# Pairing a minibinder with the edge of a FeoA-like domain

An exposed β-strand is an awkward thing to bind. Its backbone amides and carbonyls give up water only for well-aligned hydrogen bonds, and at this site they lie among a mixture of aliphatic, polar and charged side chains that a binder must also accommodate. The target was a ferrous iron transporter FeoA-like domain-containing protein from Euryarchaeota, possibly just one domain of it. All structures and binding outcomes here were predicted by computation, and none came from an experiment.

Target sequence: MLPSTFEDYLEAILTITENGRQQATSQEMAAALDTGRAAVEATIASLVEEGYLERAPGDAVRLTGKGKTVASKVARKHRVLQCFLTEVLGIEEDAASREACTLEHGISDETIDRLSSYMDGAQPPPGRLGRCRGRDACTLLDCKEGDTVRVAMLRGPRRNRRLLDLGIFPGEVVQIRRKLPNQSVVVRVKGCDIAISPEIAASVIVESCP

Starting minibinder: GYHHRPKFLIGNDMVELAEVDEVTLIHGDYRYRAVRTDVPNRYIIILYDKNGNELDRVVFEAKPPQ

Modelled complex:
Amino acid sequence: MLPSTFEDYLEAILTITENGRQQATSQEMAAALDTGRAAVEATIASLVEEGYLERAPGDAVRLTGKGKTVASKVARKHRVLQCFLTEVLGIEEDAASREACTLEHGISDETIDRLSSYMDGAQPPPGRLGRCRGRDACTLLDCKEGDTVRVAMLRGPRRNRRLLDLGIFPGEVVQIRRKLPNQSVVVRVKGCDIAISPEIAASVIVESCP
Amino acid sequence: GYHHRPKFLIGNDMVELAEVDEVTLIHGDYRYRAVRTDVPNRYIIILYDKNGNELDRVVFEAKPPQ
């Protein structure tokens, strides 16, 4: 198992080079990792020796194929965890990113795969919304008056906090009271009526109650 | 209490209806008007188009917690 410090370095280099950059300098890495350049150079040397990095002109490095494999895996874990923490749990973006950075090193590939599969159902491509055609709504916006649904997932970090404050979180049962002519939705949650505009209703992923 | 009050969650606005007899929100081409009734925690929500025509109305309620 590669040390979490090494994984942080590989992930940082992947991020620095992701947008058309070909290499990362030790100064850029020191800034990204909030650590000293001497510590960065020591870690780079180890990663080069073990075949995860190769040196480039100047004080720069780039990922090898072996390095990209590890970095991509850790970056994927970060993205999946951050998405879950923000969109499902409503955690603020910066706090979610910090917690994802901690969790990504300890979470198994299997757990991430299962979490990702869960969220793929919550954020499907447009064609996958077709599984709602049998009366199973994909979002609150897709529901009909009189429907009773269970919240499966929330999208959008800014909306998730307000929805959670209203008691609209995964597992909650919501009754559709009205759909207004402009597609706004009035819902009842725990005896309380809430009017929700269409763009917010579209951020609430639902499933039929059994 | 927080759970006792009907709310609007419209666009960038979240409005708790507890402190006013009436509030109007404008979002896109629509107006959402909430008016307090004589019954505690009961409001009427009226939707209007941009020309002021009433499109719909609905009774809004919240019950106190047990």

The binder had 66 residues, so any residue with a three-digit number is the target's. Each variant was made from the incumbent, meaning the best design up to that point, and compared with it.

## The binder's first and sixth strands

Val59Arg replaced a valine in the binder's sixth strand that only grazed target Asp193. The variant was inferior by the score, and the starting design stayed. No reliable pose emerged, so there were no new contacts to inspect. An arginine near an aspartate looks attractive, but this surface also carried several arginines, and repulsion or the loss of a good strand-forming residue may have mattered more.

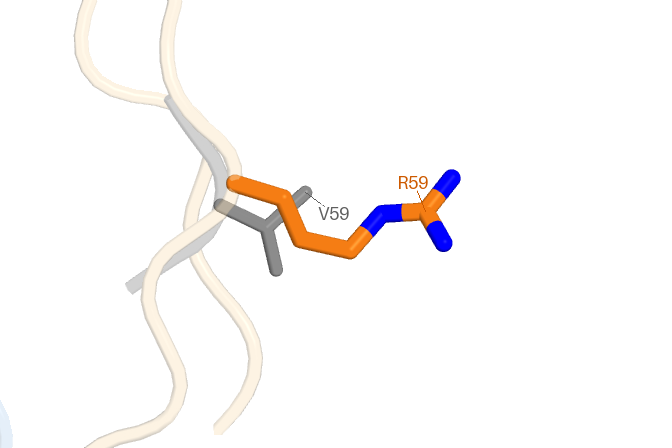
Val59Arg is laid onto the incumbent's pose with the old side chain gray and the new one orange; target residues, blue in the close-ups, are too distant to appear here. Throughout, dashed lines are the polar contacts of just the one model drawn; some don't hold up in repeat predictions, and the text doesn't count them.

Lys7Met, Leu9Ile and Ile10Val came together in the first strand. Lys7 had rested against target Leu166, Leu9 against Arg162, Leu163 and Ile200, and Ile10 against Ile196 and Ser197. The backbones of Lys7 and Leu9 had also paired with Ala195, and that of Leu9 with Ser197. The modelled interaction got weaker, and the binder could not be placed with confidence. Even conservative substitutions change shape, which might disturb a closely fitted strand, but none could be blamed individually.

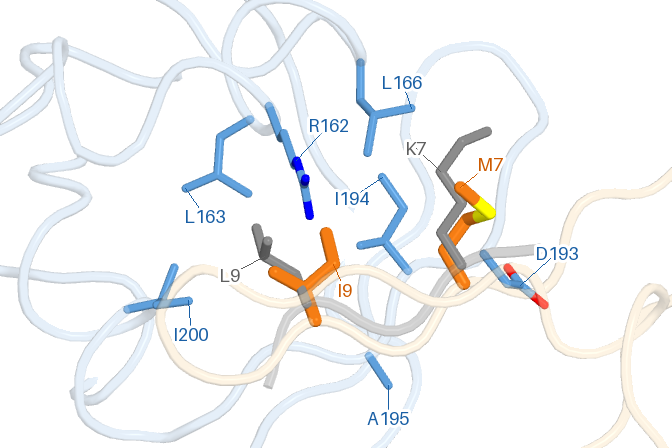
Leu9Ile and Lys7Met are shown among target residues including Arg162, Leu163, Leu166 and Ile200.

Another variant combined Lys7Ile, Gly11Trp and Glu61Lys. Alongside the contacts of Lys7 with Leu166 and Ala195, the backbone of loop residue Gly11 had hydrogen-bonded to target Ser197 and Glu199, and that of sixth-strand Glu61 to Asp193. By the score this combination was inferior, and its pose was uncertain. Tryptophan may have been too bulky for a loop that approached the target through its backbone, although the other substitutions could have contributed.

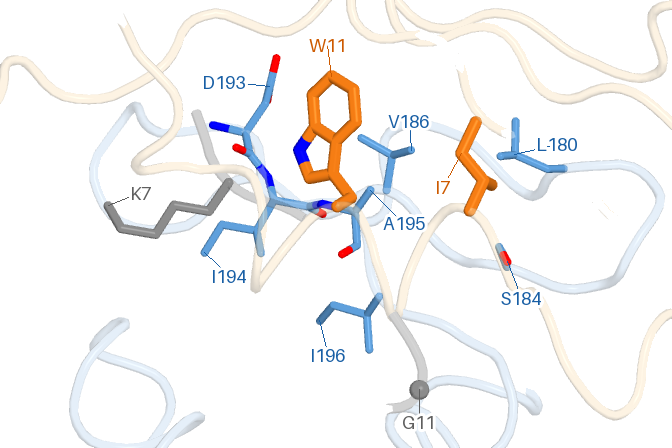
Gly11Trp and Lys7Ile are overlaid on the incumbent's pose, with target residues including Leu180, Val186, Ile194 and Ala195.

Leu9Val, Phe60Tyr and Lys63Gln spanned both strands and the final loop. Leu9 had sat against Arg162, Leu163 and Ile200, Phe60 had covered Val186, Asp193, Ile194 and Ala195, and Lys63 had just reached Gly191. The result was a weaker modelled interaction with no dependable pose. Valine shortens the reach of position 9 and tyrosine brings a hydroxyl to a largely nonpolar patch, so either was a plausible cause.

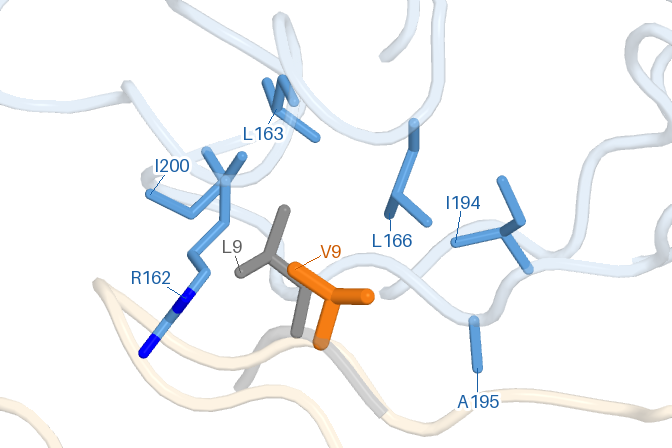
Leu9Val is shown with target Arg162, Leu163, Leu166, Ile194, Ala195 and Ile200.

Leu9Thr changed only the leucine lying against Arg162, Leu163 and Ile200. It proved inferior by the score and left the binder without a clear placement. Threonine is shorter, more polar and branched at the β-carbon. The isoleucine and valine tried here were also β-branched, so all three results were consistent with a preference for leucine's shape, though only this one isolated the position.

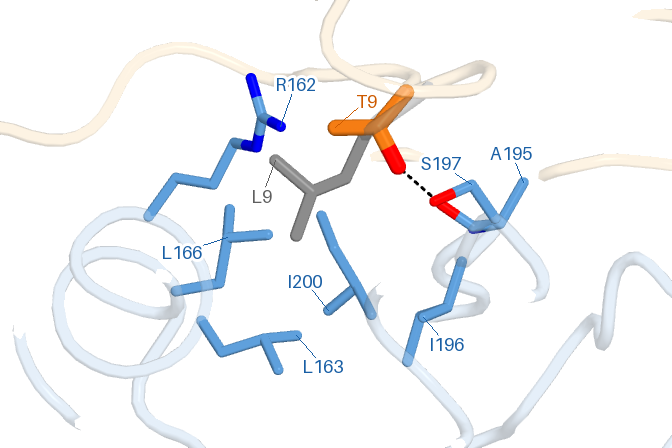
Leu9Thr is shown beside target residues including Arg162, Leu163, Ser197 and Ile200.

## The target's loop at Pro181 and Asn182

Tyr30Leu, in the binder's fourth strand, replaced a ring that had leaned on target Asn182. The modelled interaction weakened, and no trustworthy complex was predicted. A flat aromatic ring can lie against an asparagine's amide, and leucine probably made a poorer partner for that polar group.

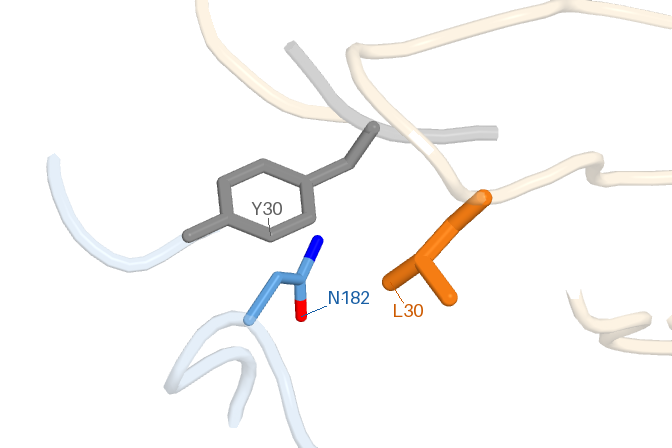
Tyr30Leu is shown next to target Asn182.

Leu55Val shortened a sixth-strand residue that had made only glancing contact with target Pro181. The score placed this variant as inferior, and its pose was unresolved. So marginal a contact did not explain the result; an effect on the binder's own packing was possible.

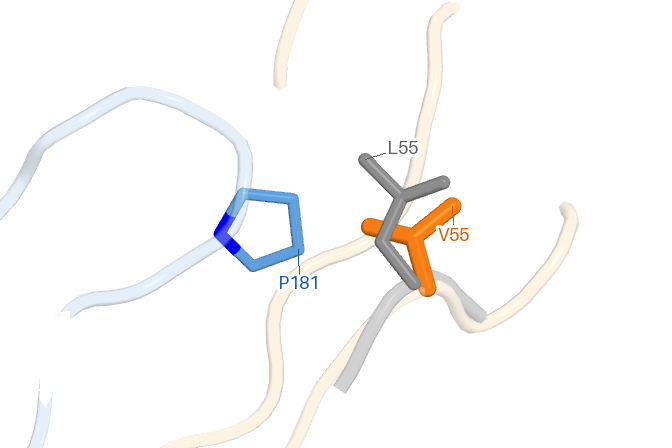
Leu55Val is laid onto the incumbent's pose near target Pro181.

## Along the target's strand and its preceding loop

Ile10Glu put a carboxylate where the binder's first strand had pressed against target Ile196 and Ser197. The modelled interaction got weaker, with no convincing pose. The likely cost was losing nonpolar contact while partly burying a charge beside the paired backbones.

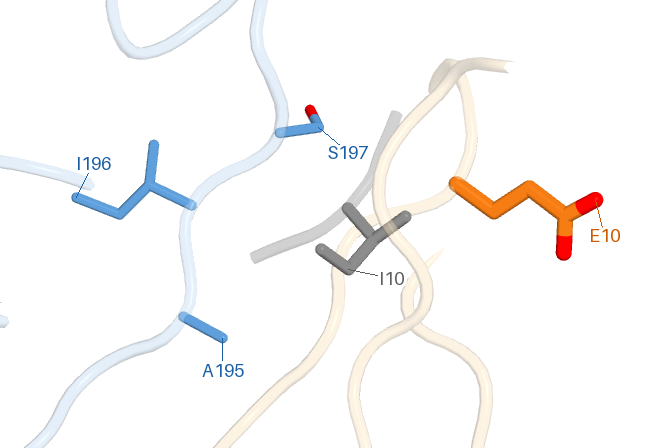
Ile10Glu is overlaid on the incumbent's pose with target Ala195, Ile196 and Ser197.

Pro6Lys, Ile10Leu and Phe60Ile were tried as a set. Pro6, in the loop before the first strand, had brushed Asp193, Ile10 had contacted Ile196 and Ser197, and Phe60 had lain over Val186 and Asp193 through Ala195. The set was inferior by the score and could not be positioned reliably, so the starting design remained the incumbent. A looser loop or altered branching at either hydrophobic position could have been responsible.

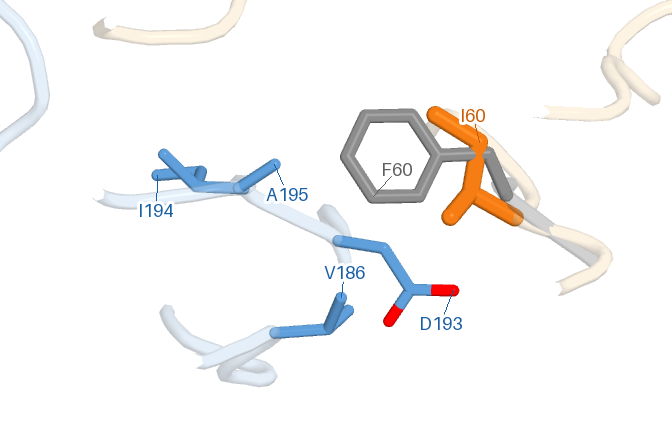
Phe60Ile is shown with target Val186, Asp193, Ile194 and Ala195.

Lys63Asp reversed the charge of a binder loop residue that had scarcely met target Gly191. The modelled interaction got stronger, and the variant became the incumbent. Asp63 formed a salt bridge with Arg188, settled against Gly191 and made a backbone hydrogen bond with it. Elsewhere, Leu9 gained contact with Leu166, while Asp56 lost contact with Leu180. Exchanging a like charge for an opposite one near Arg188 probably helped the loop lie against the target.

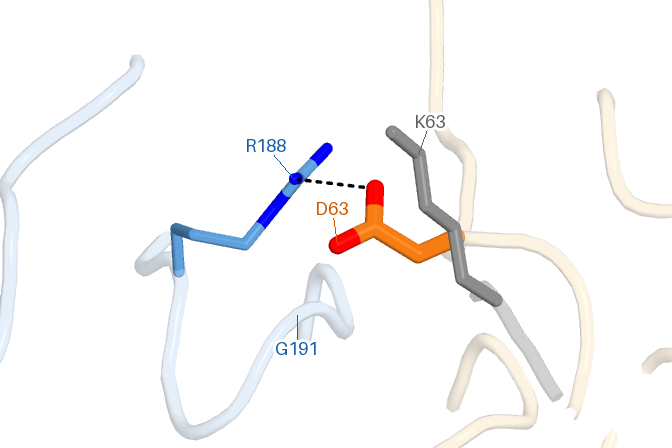
Lys63Asp is shown with target Arg188 and Gly191.

Lys7His was made on that background, where Lys7 touched target Leu166 and Ile194 and paired its backbone with Asp193 and Ala195. This variant was far superior by the score and was carried forward. His7 kept the Leu166 contact and the backbone pairing but no longer touched Ile194, and Ile10 gained contact with Ala195. These small shifts did not account for so large a gain. A compact, mostly neutral ring may have suited the surface around Leu166 better than a flexible cation. Methionine and isoleucine had appeared here only alongside other substitutions, so they offered no clean comparison.

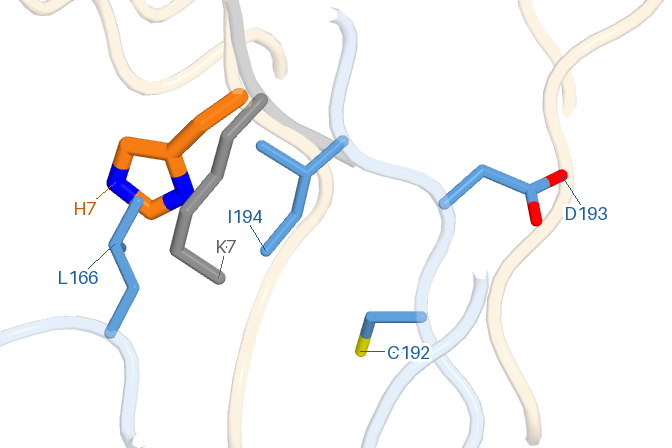
Lys7His is shown with target Leu166, Cys192, Asp193 and Ile194.

Pro6Ile altered the neighbouring proline, which in this incumbent lightly touched target Cys192 and Asp193. The modelled interaction became weaker, and proline stayed. Ile6 only skimmed Asp193, and Ile10 lost its contact with Ala195. With so little direct contact involved, proline's value may have been in restraining the backbone at the entrance to the first strand.

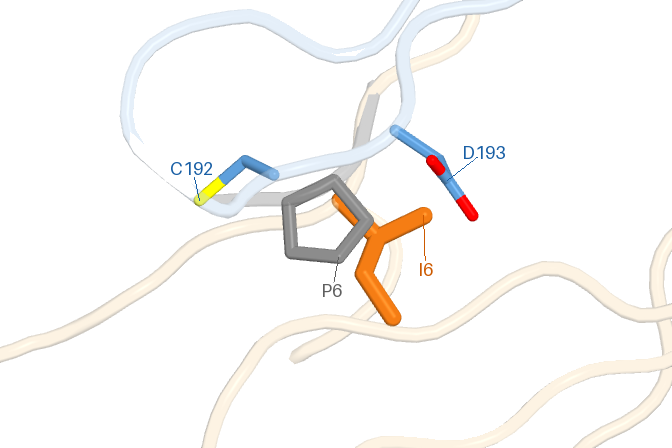
Pro6Ile is shown beside target Cys192 and Asp193.

## The polar patch at Asn182 and Ser184

Tyr32Glu replaced a fourth-strand tyrosine that had hydrogen-bonded to target Asn182 and Ser184. By the score the variant was far inferior, and it was dropped, having yielded no credible pose. Glutamate can accept hydrogen bonds, but it is shorter, charged and ordinarily unable to donate one. The site probably favored a hydroxyl held in place by a rigid ring.

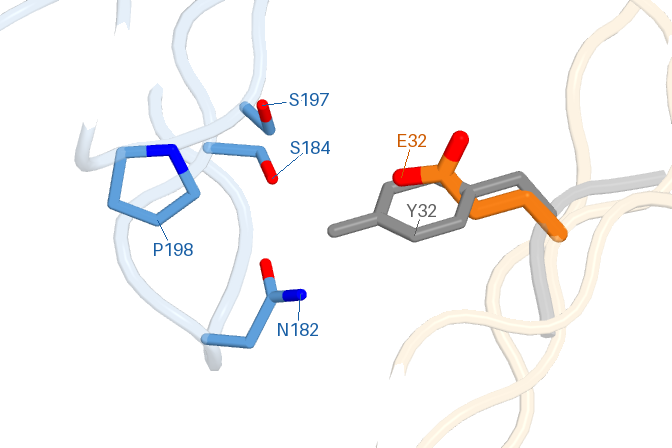
Tyr32Glu is laid onto the incumbent's pose with target Asn182, Ser184, Ser197 and Pro198.

## The sheet face around Val186 and Arg188

Phe60Leu exchanged the binder's ring over target Val186, Asp193, Ile194 and Ala195 for a smaller aliphatic group. The modelled interaction strengthened, giving a new incumbent. Leu60 retained all those partners except Ile194. Val58 gained contact with Leu180, and Ile10 lost contact with Ala195, which was evidently dispensable. Leucine may have let the sixth strand sit more comfortably while still covering the patch. The earlier Phe60Tyr and Phe60Ile variants carried other substitutions, so they did not establish that those side chains were unsuitable.

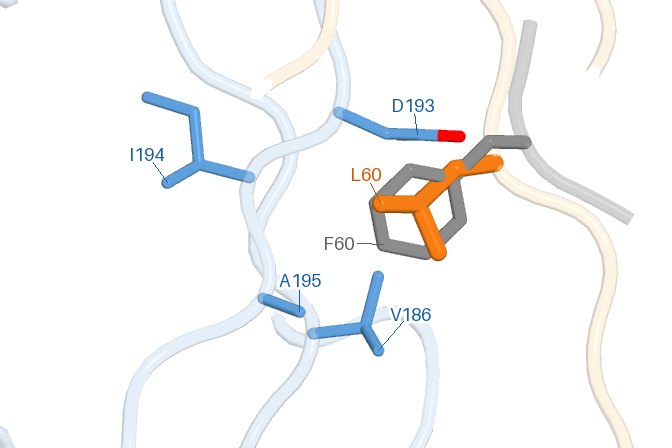
Phe60Leu is shown against target Val186, Asp193, Ile194 and Ala195.

Phe8Leu, Ile45Leu and Glu61Tyr were introduced together. Phe8, in the first strand, had rested on target Ala195, Ile45 in the fifth had no consistent target contact, and Glu61 had hydrogen-bonded to Asp193 through its backbone. The variant was superior by the score, and all three substitutions were kept. Tyr61 lay against Arg177 and Arg188, preserved the bonding to Asp193 and added a backbone hydrogen bond to Arg188. Leu8 only grazed Ala195, as Leu45 did Leu180 and Ala195. The backbone of Arg57 gained a hydrogen bond to Arg178, while Val58 lost contact with Leu180 and Leu60 with Ala195. Aromatic rings pack well against arginines, making Tyr61 a plausible contributor, but no variant separated its effect from those of the two leucines.

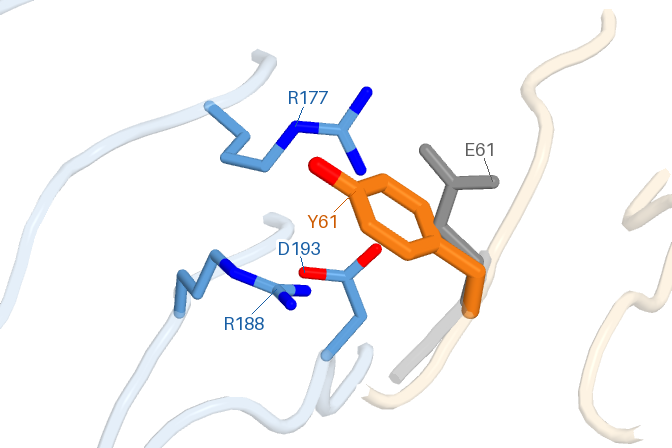
Glu61Tyr is shown with target Arg177, Arg188 and Asp193.

## The interface as a whole

That last variant was the best overall and far superior to the start by the score. It carried Lys7His, Phe8Leu, Ile45Leu, Phe60Leu, Glu61Tyr and Lys63Asp.

Final sequence: GYHHRPHLLIGNDMVELAEVDEVTLIHGDYRYRAVRTDVPNRYILILYDKNGNELDRVVLYADPPQ

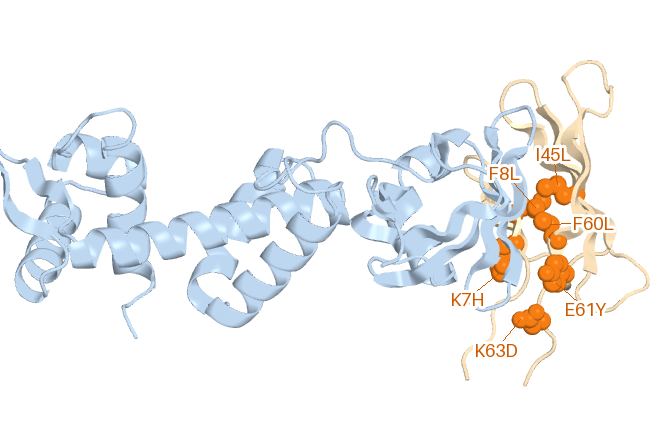
The final complex is shown with the target pale blue, the binder pale orange and the side chains that differ from the start as orange spheres.

The final interface was predicted with confidence and was built around backbone pairing. Binder His7 and Leu9 paired along target Asp193, Ala195 and Ser197, while Tyr61 and Asp63 paired with Asp193 and Gly191.

On that framework, the predictions favored histidine at binder position 7 beside Leu166, leucine at 9 against Leu163 and Ile200, and a nonpolar side chain such as isoleucine at 10. They also favored tyrosines at 30 and 32 for the Asn182 and Ser184 patch, leucine over phenylalanine at 60, and an aspartate at 63 facing Arg188. Glycine at 11 and tyrosine at 61 fitted the modelled contacts, though they were tested only in combinations.

The predictions argued most strongly against trading Tyr32 for glutamate. They also disfavored a small polar residue at 9, a negative charge at 10 and arginine at 59. Even Pro6 and Leu55, which had hardly touched the target when they were tested, were better kept than exchanged for the β-branched residues tried in their place.